The binder, a nanobody, covered a patch of helix and loop on a bacterial pyridoxamine 5'-phosphate oxidase N-terminal domain-containing protein. One stretch of this surface presented an aspartate near small alanine and glycine residues, while another carried a serine, an arginine and a hydrophobic loop.

Target sequence: MNIEGIATEVLEKTEWVAIATSGSEGPHVVGTWGDYIRAIGISGDRVVIPVGHMHKTEANLTRDNRVELLCGSRLVKGAHGPGKGCSITGTARMLTEGEEYEAVRSRFPWARAALVVRVDKVETQL

Starting binder sequence: QVQLVESGGGLVQPGRSLRLSCAASGYTITGYFAAWYRQAPGKQRELVASIMGSGDTYYADSVKGRFTISRDNGKNTVYLQMNSLKPEDTAVYYCNVGPVDYWGQGTQVTVSS

Computed backbone of the complex, before any changes:
């Protein structure tokens, strides 16, 4: 499923993106900067995120590769005034080779992997 | 079409300074990633410095404390101030902006006695 329309606008303006994965002890959430996603680019049905630590996220994804991303910006107009959110449901893999990995490494030398989220569903909030 | 033009390179003695400029046209750099890379003969291109849309900066260990990346959004230009230059800084310097592979032609920096 492609990221388009208002969801693209939210991703272009969001400061943070929360990343939720399912763990044996319940949900686990980490954050990343919107700047990181924008530096790599938002393309079609994918979101690519540089990985520094994220060890629990990585462990969770080996059991259950489902992920949810949440972001938002007050700079995007919502139904009742400033502010729009975006929820992205998908599946994710952590890659240490290939095109997405190389795009991450060339921009973020500290990154050990690329988190590639293939988009299944996009919903707006607010 | 996007064009990037690097300038400010040259031959300088060790310990001297240079300021590189990367002027962008056909693309507004405000709010986007910009970076300087360098490539010495026989070596792979390496990231030297980057600046995020937010203004956060990164520097390779080999240049930290000596180089400063900055941008002027009004002039749509990215700069690299290079102080205390060393022979090891000799390379062709390239700028890169945005999420896509827009690259300039590069500018030669040679640091030699």
């Amino acid at each position: 499923m492609n990221i388009e329309g208002i969801a693209t606008e939210v991703l272009e303006k969001t400061e943070w993106v929360a990343i939720a994965t399912s763990g044996s002890e319940g949900p686990h959430v980490v954050g990343t900067w919107g700047d990181y996603i924008r530096a790599i680019g938002i393309s079609g049905d994918r979101v690519v995120i540089p990985v520094g630590h994220m060890h629990k996220t990585e462990a969770n994804l080996t059991r259950d590769n489902r992920v949810e991303l949440l972001c938002g910006s007050r700079l995007v107009k919502g139904a009742h005034g400033p502010g729009k959110g975006c929820s992205i449901t998908g599946t994710a893999r952590m890659l240490t080779e290939g095109e997405e990995y190389e795009a991450v490494r060339s921009r973020f030398p500290w990154a050990r992997a690329a988190l590639v989220v293939r988009v299944d569903k996009v919903e707006t909030q607010l | 079409q996007v064009q990037l033009v690097e300038s400010g390179g040259g031959l300088v003695q060790p310990g001297r300074s240079l300021r590189l400029s990367c002027a962008a046209s056909g693309y507004t750099i405000t709010g986007y990633f910009a970076a300087w890379y360098r490539q010495a003969p026989g070596k792979q291109r390496e990231l030297v410095a980057s600046i995020m849309g937010s203004g956060d900066t990164y520097y390779a260990d080999s240049v930290k404390g000596r180089f400063t990346i900055s941008r002027d959004n009004g002039k749509n230009t990215v700069y690299l101030q290079m102080n205390s230059l060393k022979p090891e800084d000799t390379a062709v310097y390239y700028c890169n902006v945005g999420p896509v592979d827009y690259w300039g032609q590069g500018t030669q920096v040679t640091v030699s006695s």

All structures and outcomes here were predicted, and none was checked by experiment. Residues are numbered sequentially along each chain, not by an antibody scheme. Each step made one or more replacements in the binder, starting from the best design so far, and was judged against that design.

## Step 1: positions 33, 98 and 101

Phe33 to Asn in CDR1 was combined with Gly98 to Arg and Asp101 to Glu in CDR3. The phenylalanine had rested against target Ala39 and Arg107, the glycine had grazed that alanine, and the aspartate had formed a salt bridge with that arginine. Computed binding went down sharply, and the starting design was kept. No reliable pose emerged. Lost ring packing or crowding by the new arginine may have contributed.

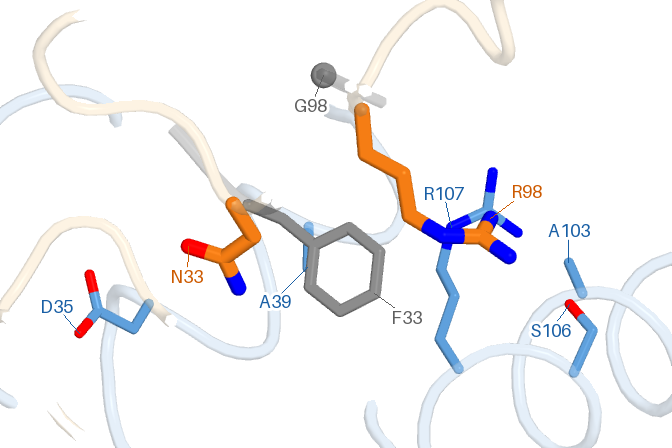
Phe33 to Asn and Gly98 to Arg, laid onto the earlier pose near target Ala39 and Arg107, with old side chains gray, new ones orange and target residues blue. Dashes in these pictures mark polar contacts in a single prediction; the text follows the consensus of the predictions, so the two can differ.

## Step 2: positions 33, 54 and 58

Phe33 to Trp came with two CDR2 replacements, Ser54 to Lys and Tyr58 to Lys. The phenylalanine had covered target Ala39 and Arg107, the serine had hydrogen-bonded to target Asp35 through backbone and side chain, and the tyrosine had lain against target Pro109. The set was expected to hurt badly. The binder could not be placed with confidence, and with several contacts altered together, no single cause stood out.

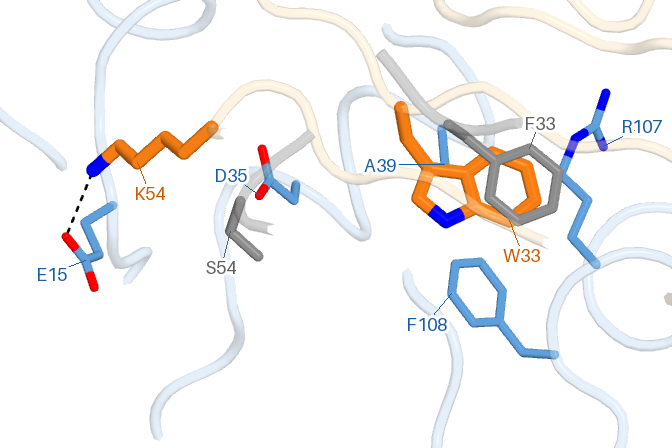
Phe33 to Trp and Ser54 to Lys, with target Asp35, Ala39, Arg107 and Phe108.

## Step 3: position 33

Phe33 to Tyr added a hydroxyl to the ring lying against target Ala39 and Arg107. Computed binding went down, and the pose became uncertain. The site probably offered the hydroxyl too little room or no hydrogen-bond partner.

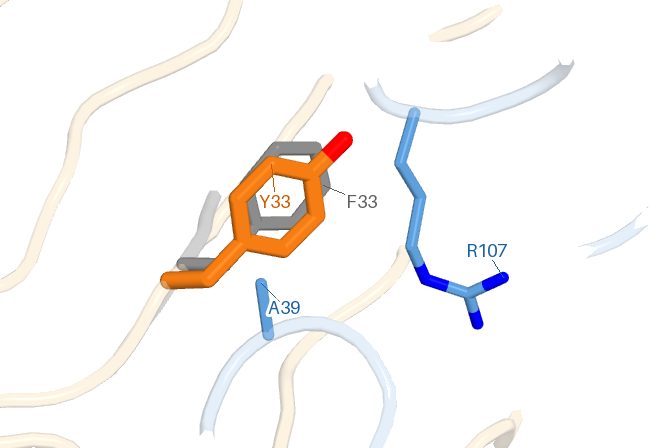
Phe33 to Tyr beside target Ala39 and Arg107.

## Step 4: positions 30, 32 and 101

The replacements were Thr30 to Ser, Tyr32 to Lys and Asp101 to Ser. The threonine had made no lasting contact, the tyrosine had hydrogen-bonded to target Glu12, and the aspartate had paired with target Arg107. Computed binding went up, and all three were carried forward. None of the new residues held a steady contact, and binder Pro99 lost its packing against target Gly41, so the contacts did not explain the gain.

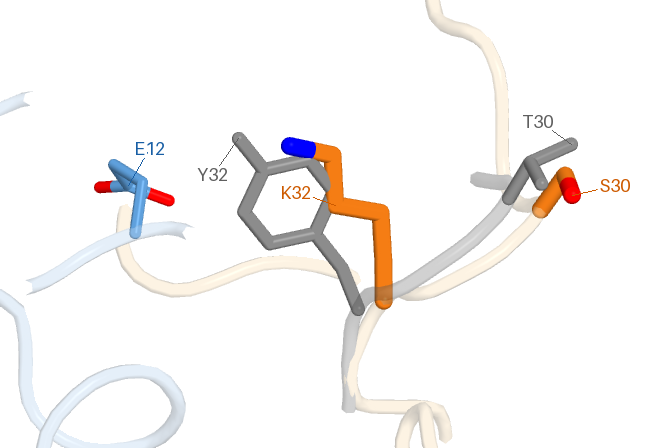
Tyr32 to Lys and Thr30 to Ser, with target Glu12.

## Step 5: position 101

Ser101 to Gly removed a side chain that had no stable partner on the target. Computed binding was essentially unchanged, and the serine stayed. The glycine brushed target Arg107 and binder Pro99 settled back against target Gly41, without net benefit. The serine side chain apparently contributed little.

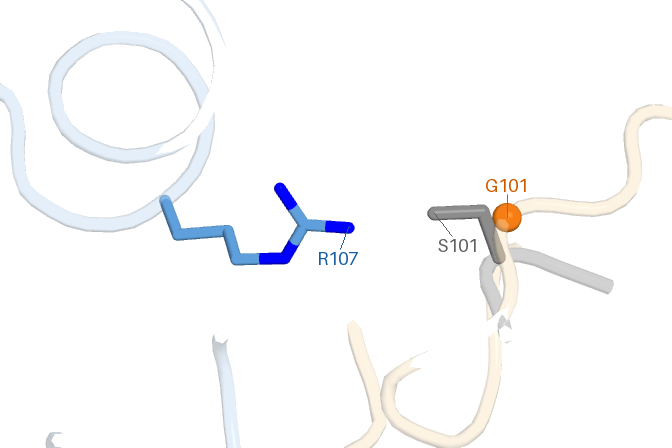
Ser101 to Gly near target Arg107.

## Step 6: position 99

Pro99 to Tyr changed a CDR3 residue in light contact with target Arg38, Ala39, Ile40, Gly41 and Arg107. This replacement was expected to hurt. The tyrosine kept only a glancing contact with target Arg107, although binder Asn96 and the backbone of binder Gly98 gained hydrogen bonds to that arginine. Those bonds seemingly did not make up for the proline's fit.

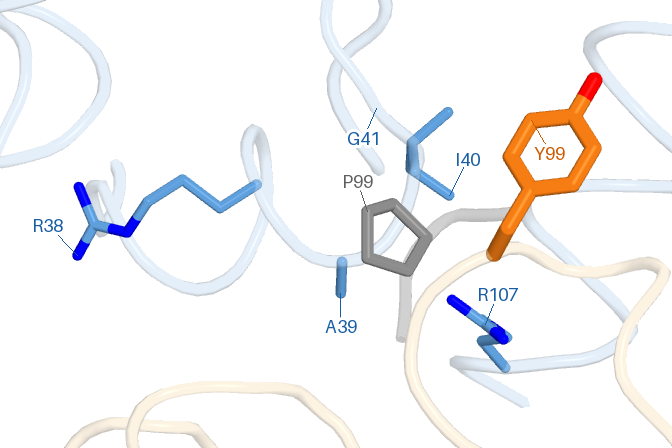
Pro99 to Tyr, with target Arg38 through Gly41 and Arg107.

## Step 7: position 58

Tyr58 to Arg exchanged the ring resting on target Pro109 for a charged side chain. Computed binding fell steeply, leaving no dependable pose. Aromatic rings stack well against proline, and a flexible arginine probably could not supply the same surface.

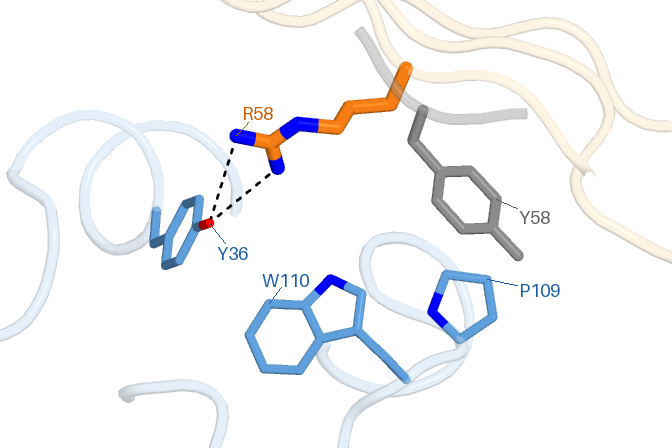
Tyr58 to Arg, with target Tyr36, Pro109 and Trp110.

## Step 8: position 53

Gly53 to Lys put a long side chain where CDR2 had just reached target Asp35. It was expected to hurt greatly, and the binder's position could no longer be assigned. Although lysine can pair with aspartate, its bulk may have disturbed the loop that held binder Ser54 against the target.

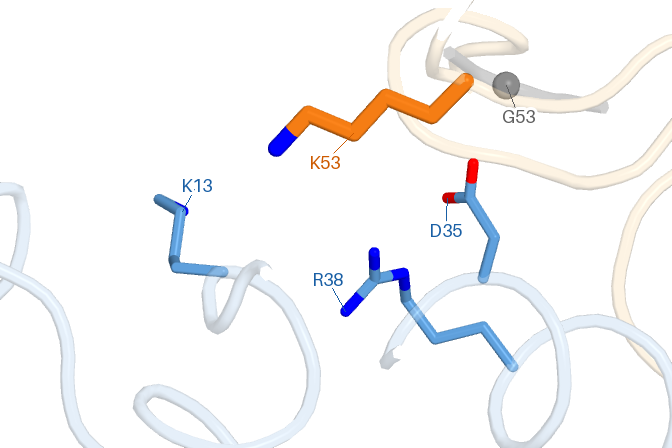
Gly53 to Lys near target Lys13, Asp35 and Arg38.

## Step 9: position 56

Asp56 to Ala removed a CDR2 charge that had made no persistent contact. Computed binding rose, making this the best design so far. The alanine lightly touched target Asp35, and binder Pro99 regained its packing against target Gly41. Relief of repulsion between the two aspartates was a plausible reason.

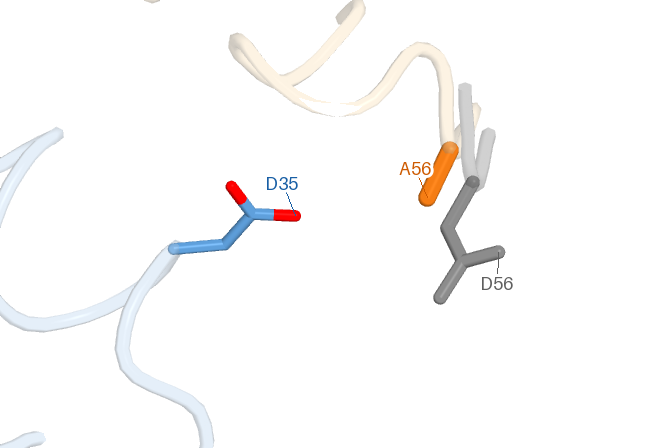
Asp56 to Ala beside target Asp35.

## Step 10: positions 30, 32 and 56

Ser30 to Thr, Lys32 to Tyr and Ala56 to Asp restored three starting residues. Of the outgoing residues, only the alanine had made a contact, a faint one with target Asp35. Computed binding dropped substantially. The tyrosine skimmed target Glu12 without its original hydrogen bond, the other two made no steady contact, and binder Pro99 no longer packed against target Gly41. Renewed charge repulsion could account for part of the loss.

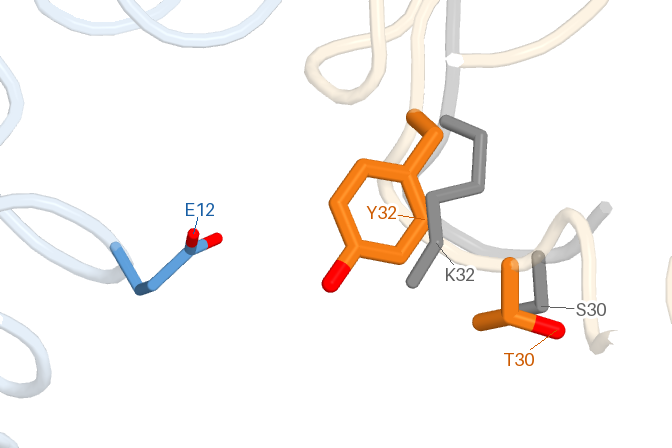
Lys32 to Tyr and Ser30 to Thr, with target Glu12.

## Step 11: position 100

Val100 to Pro altered a CDR3 residue with no regular target contact. The replacement was expected to help and was carried forward. The proline did not engage the target either, so any benefit was presumably indirect, perhaps a stiffening of the loop next to binder Pro99.

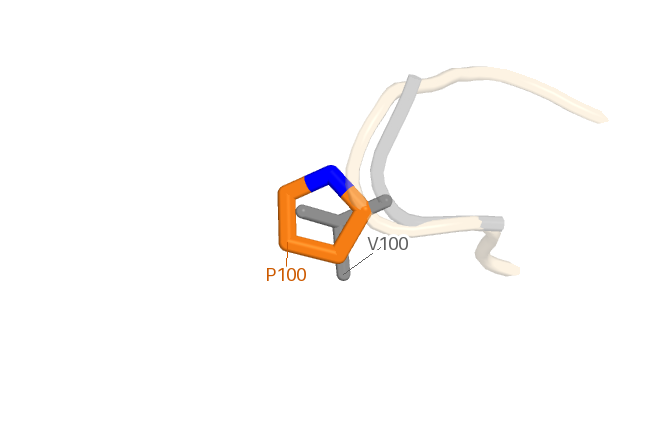
Val100 to Pro, with no target residue near enough to be drawn.

## Step 12: positions 53, 54 and 99

This step combined Gly53 to Pro, Ser54 to Gln and Pro99 to Arg. The glycine had grazed target Asp35, the serine had hydrogen-bonded to it, and the proline had sat against target Ile40 and Gly41. Computed binding went far down. In a shifted pose, the new proline pressed on target Asp35, the glutamine held no contact, and the arginine formed a salt bridge with target Glu12. The lost hydrogen bonds and packing probably outweighed these additions.

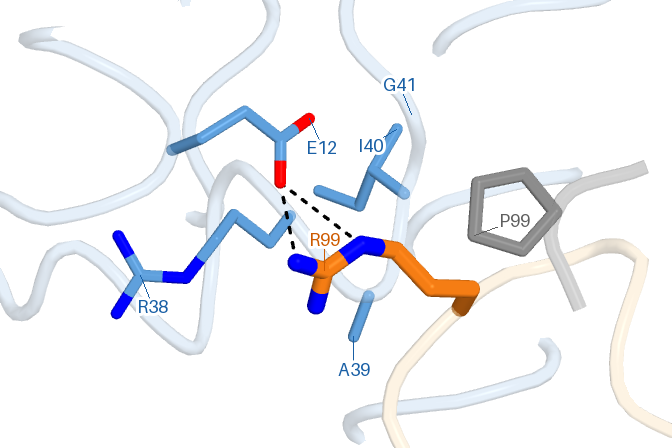
Pro99 to Arg, with target Glu12 and Arg38 through Gly41.

## Step 13: position 99

Pro99 to Asn swapped the ring lying on target Ile40 and Gly41 for a polar amide. It was expected to hurt severely. The asparagine only skirted target Arg38, Ile40 and Gly41, while binder Tyr58 gained packing against target Trp110. An amide was probably a poor match for the small nonpolar patch.

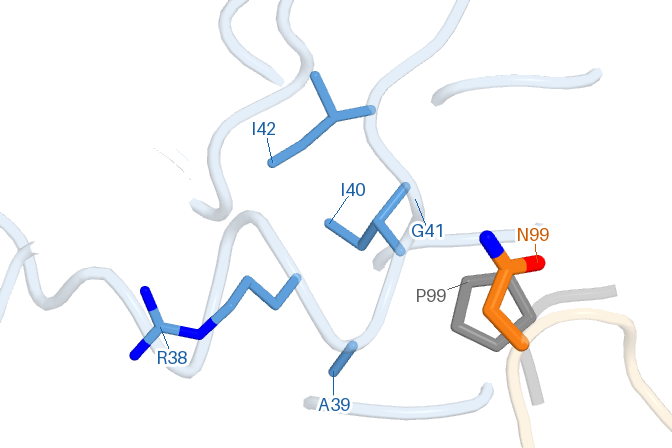
Pro99 to Asn, with target Arg38 through Ile42.

## Step 14: position 99

With Pro99 to Ala, a methyl group replaced the ring that met target Ile40 and Gly41. Computed binding declined, though less than with asparagine. The alanine made only light contacts from target Arg38 through Gly41. Staying small and nonpolar seemed insufficient without proline's shape and backbone restraint.

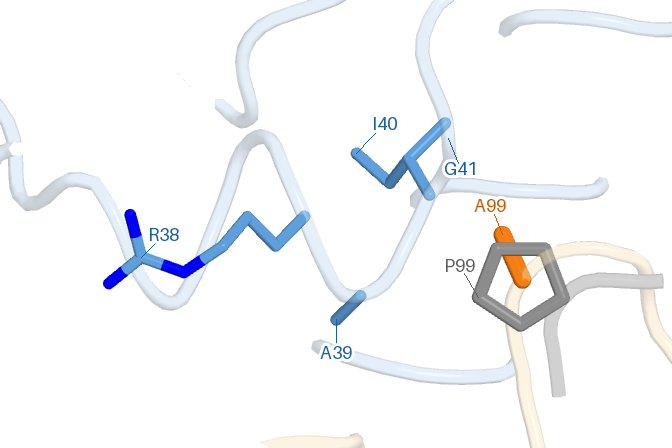
Pro99 to Ala, with target Arg38 through Gly41.

## Step 15: positions 54, 58 and 101

Ser54 to Ala, Tyr58 to Leu and Ser101 to Gly changed residues that had, respectively, hydrogen-bonded to target Asp35, covered target Pro109 and brushed target Arg107. Together they sent computed binding down heavily, and no trustworthy pose remained. Glycine at binder position 101 had been neutral in an earlier design, making the other two replacements the likelier causes.

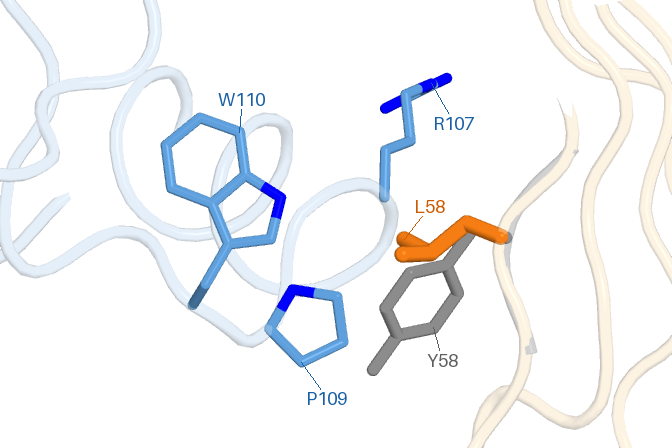
Tyr58 to Leu, laid onto the earlier pose, with target Arg107, Pro109 and Trp110.

## Step 16: position 101

Ser101 to Tyr enlarged a residue in slight contact with target Arg107. The change was expected to hurt. Yet the tyrosine packed against that arginine and hydrogen-bonded both to it and to the backbone of target Ala39. These added contacts left the loss unexplained.

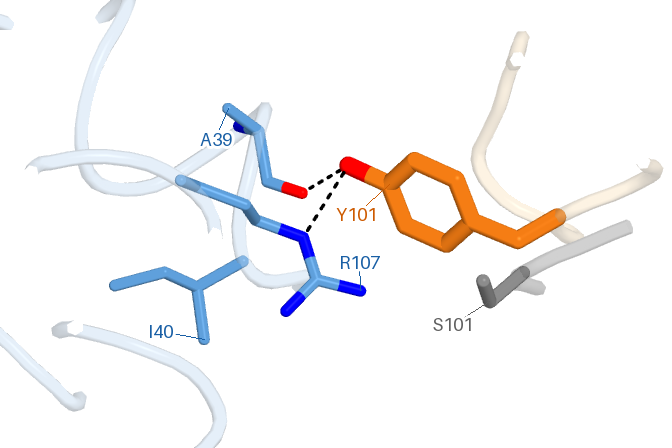
Ser101 to Tyr, with target Ala39, Ile40 and Arg107.

## Step 17: position 33

Phe33 to Glu put an acid in place of the ring covering target Ala39 and Arg107. Computed binding plunged, and the pose was unresolved. Any attraction to the arginine apparently could not replace nonpolar packing, consistent with the loss seen for tyrosine here.

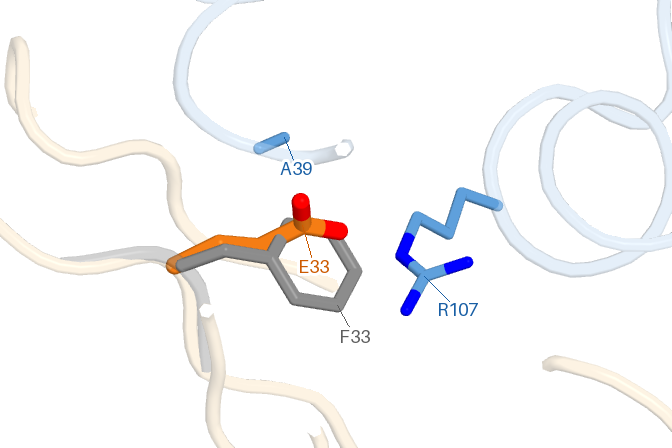
Phe33 to Glu, laid onto the earlier pose, with target Ala39 and Arg107.

## Step 18: position 52

Met52 to Trp replaced a CDR2 side chain nestled against target Asp35 and Phe108. This was expected to hurt a great deal, and no credible placement was found. The rigid indole was probably too large for a space that flexible methionine could fill.

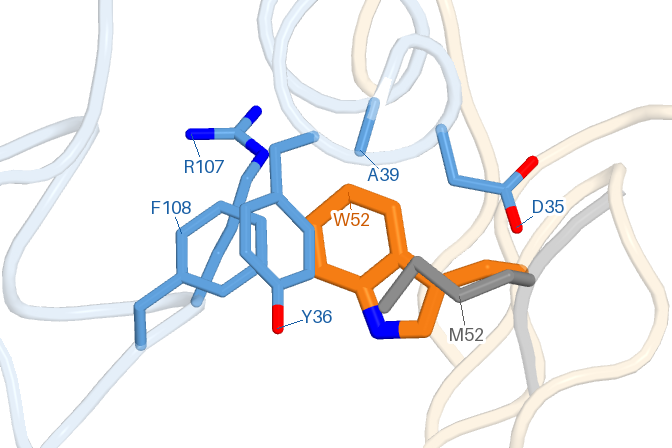
Met52 to Trp, laid onto the earlier pose, with target Asp35, Tyr36 and Phe108 among the residues drawn.

## The resulting design

The best design overall came from step 11 and carried Thr30 to Ser, Tyr32 to Lys, Asp56 to Ala, Val100 to Pro and Asp101 to Ser. Its computed binding was far above that of the start, although its interface was predicted with only moderate confidence.

Final binder sequence: QVQLVESGGGLVQPGRSLRLSCAASGYTISGKFAAWYRQAPGKQRELVASIMGSGATYYADSVKGRFTISRDNGKNTVYLQMNSLKPEDTAVYYCNVGPPSYWGQGTQVTVSS

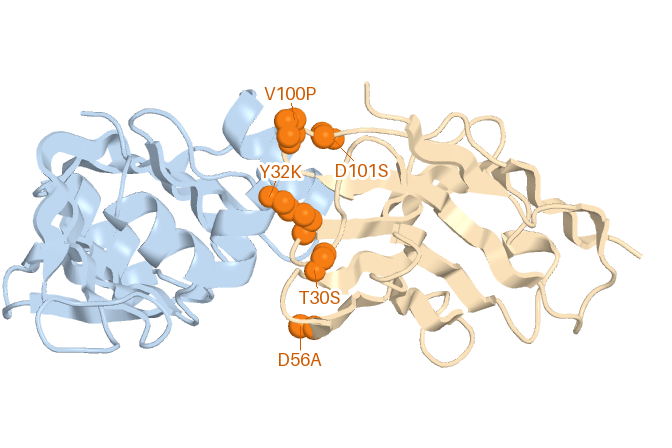
The whole final complex, with the target pale blue, the binder pale orange and side chains that differ from the start as orange spheres.

## What the predictions favored

The predictions favored keeping the central contacts and adjusting their surroundings. On the binder, this meant a nonpolar ring at Phe33 against target Ala39 and Arg107, a flexible Met52 against target Asp35 and Phe108, an aromatic Tyr58 on target Pro109, and a compact, rigid Pro99 on target Ile40 and Gly41. Binder Gly53 was better left small, and binder Ser54 supplied hydrogen bonds to target Asp35, though it was never replaced alone. In the binder framework, Tyr37 hydrogen-bonded to and packed against target Ser106, and Leu47 lay on target Pro109, but neither was varied.

Around this core, the favored binder residues were an uncharged alanine at 56, a proline at 100 and a small residue at 101, with Ser30 and Lys32 supported only as part of a group. The replacements to avoid were those that brought charge, polarity or bulk into the close-fitting positions. New hydrogen bonds or salt bridges to target Arg107 or Glu12 were no assurance of better predicted binding.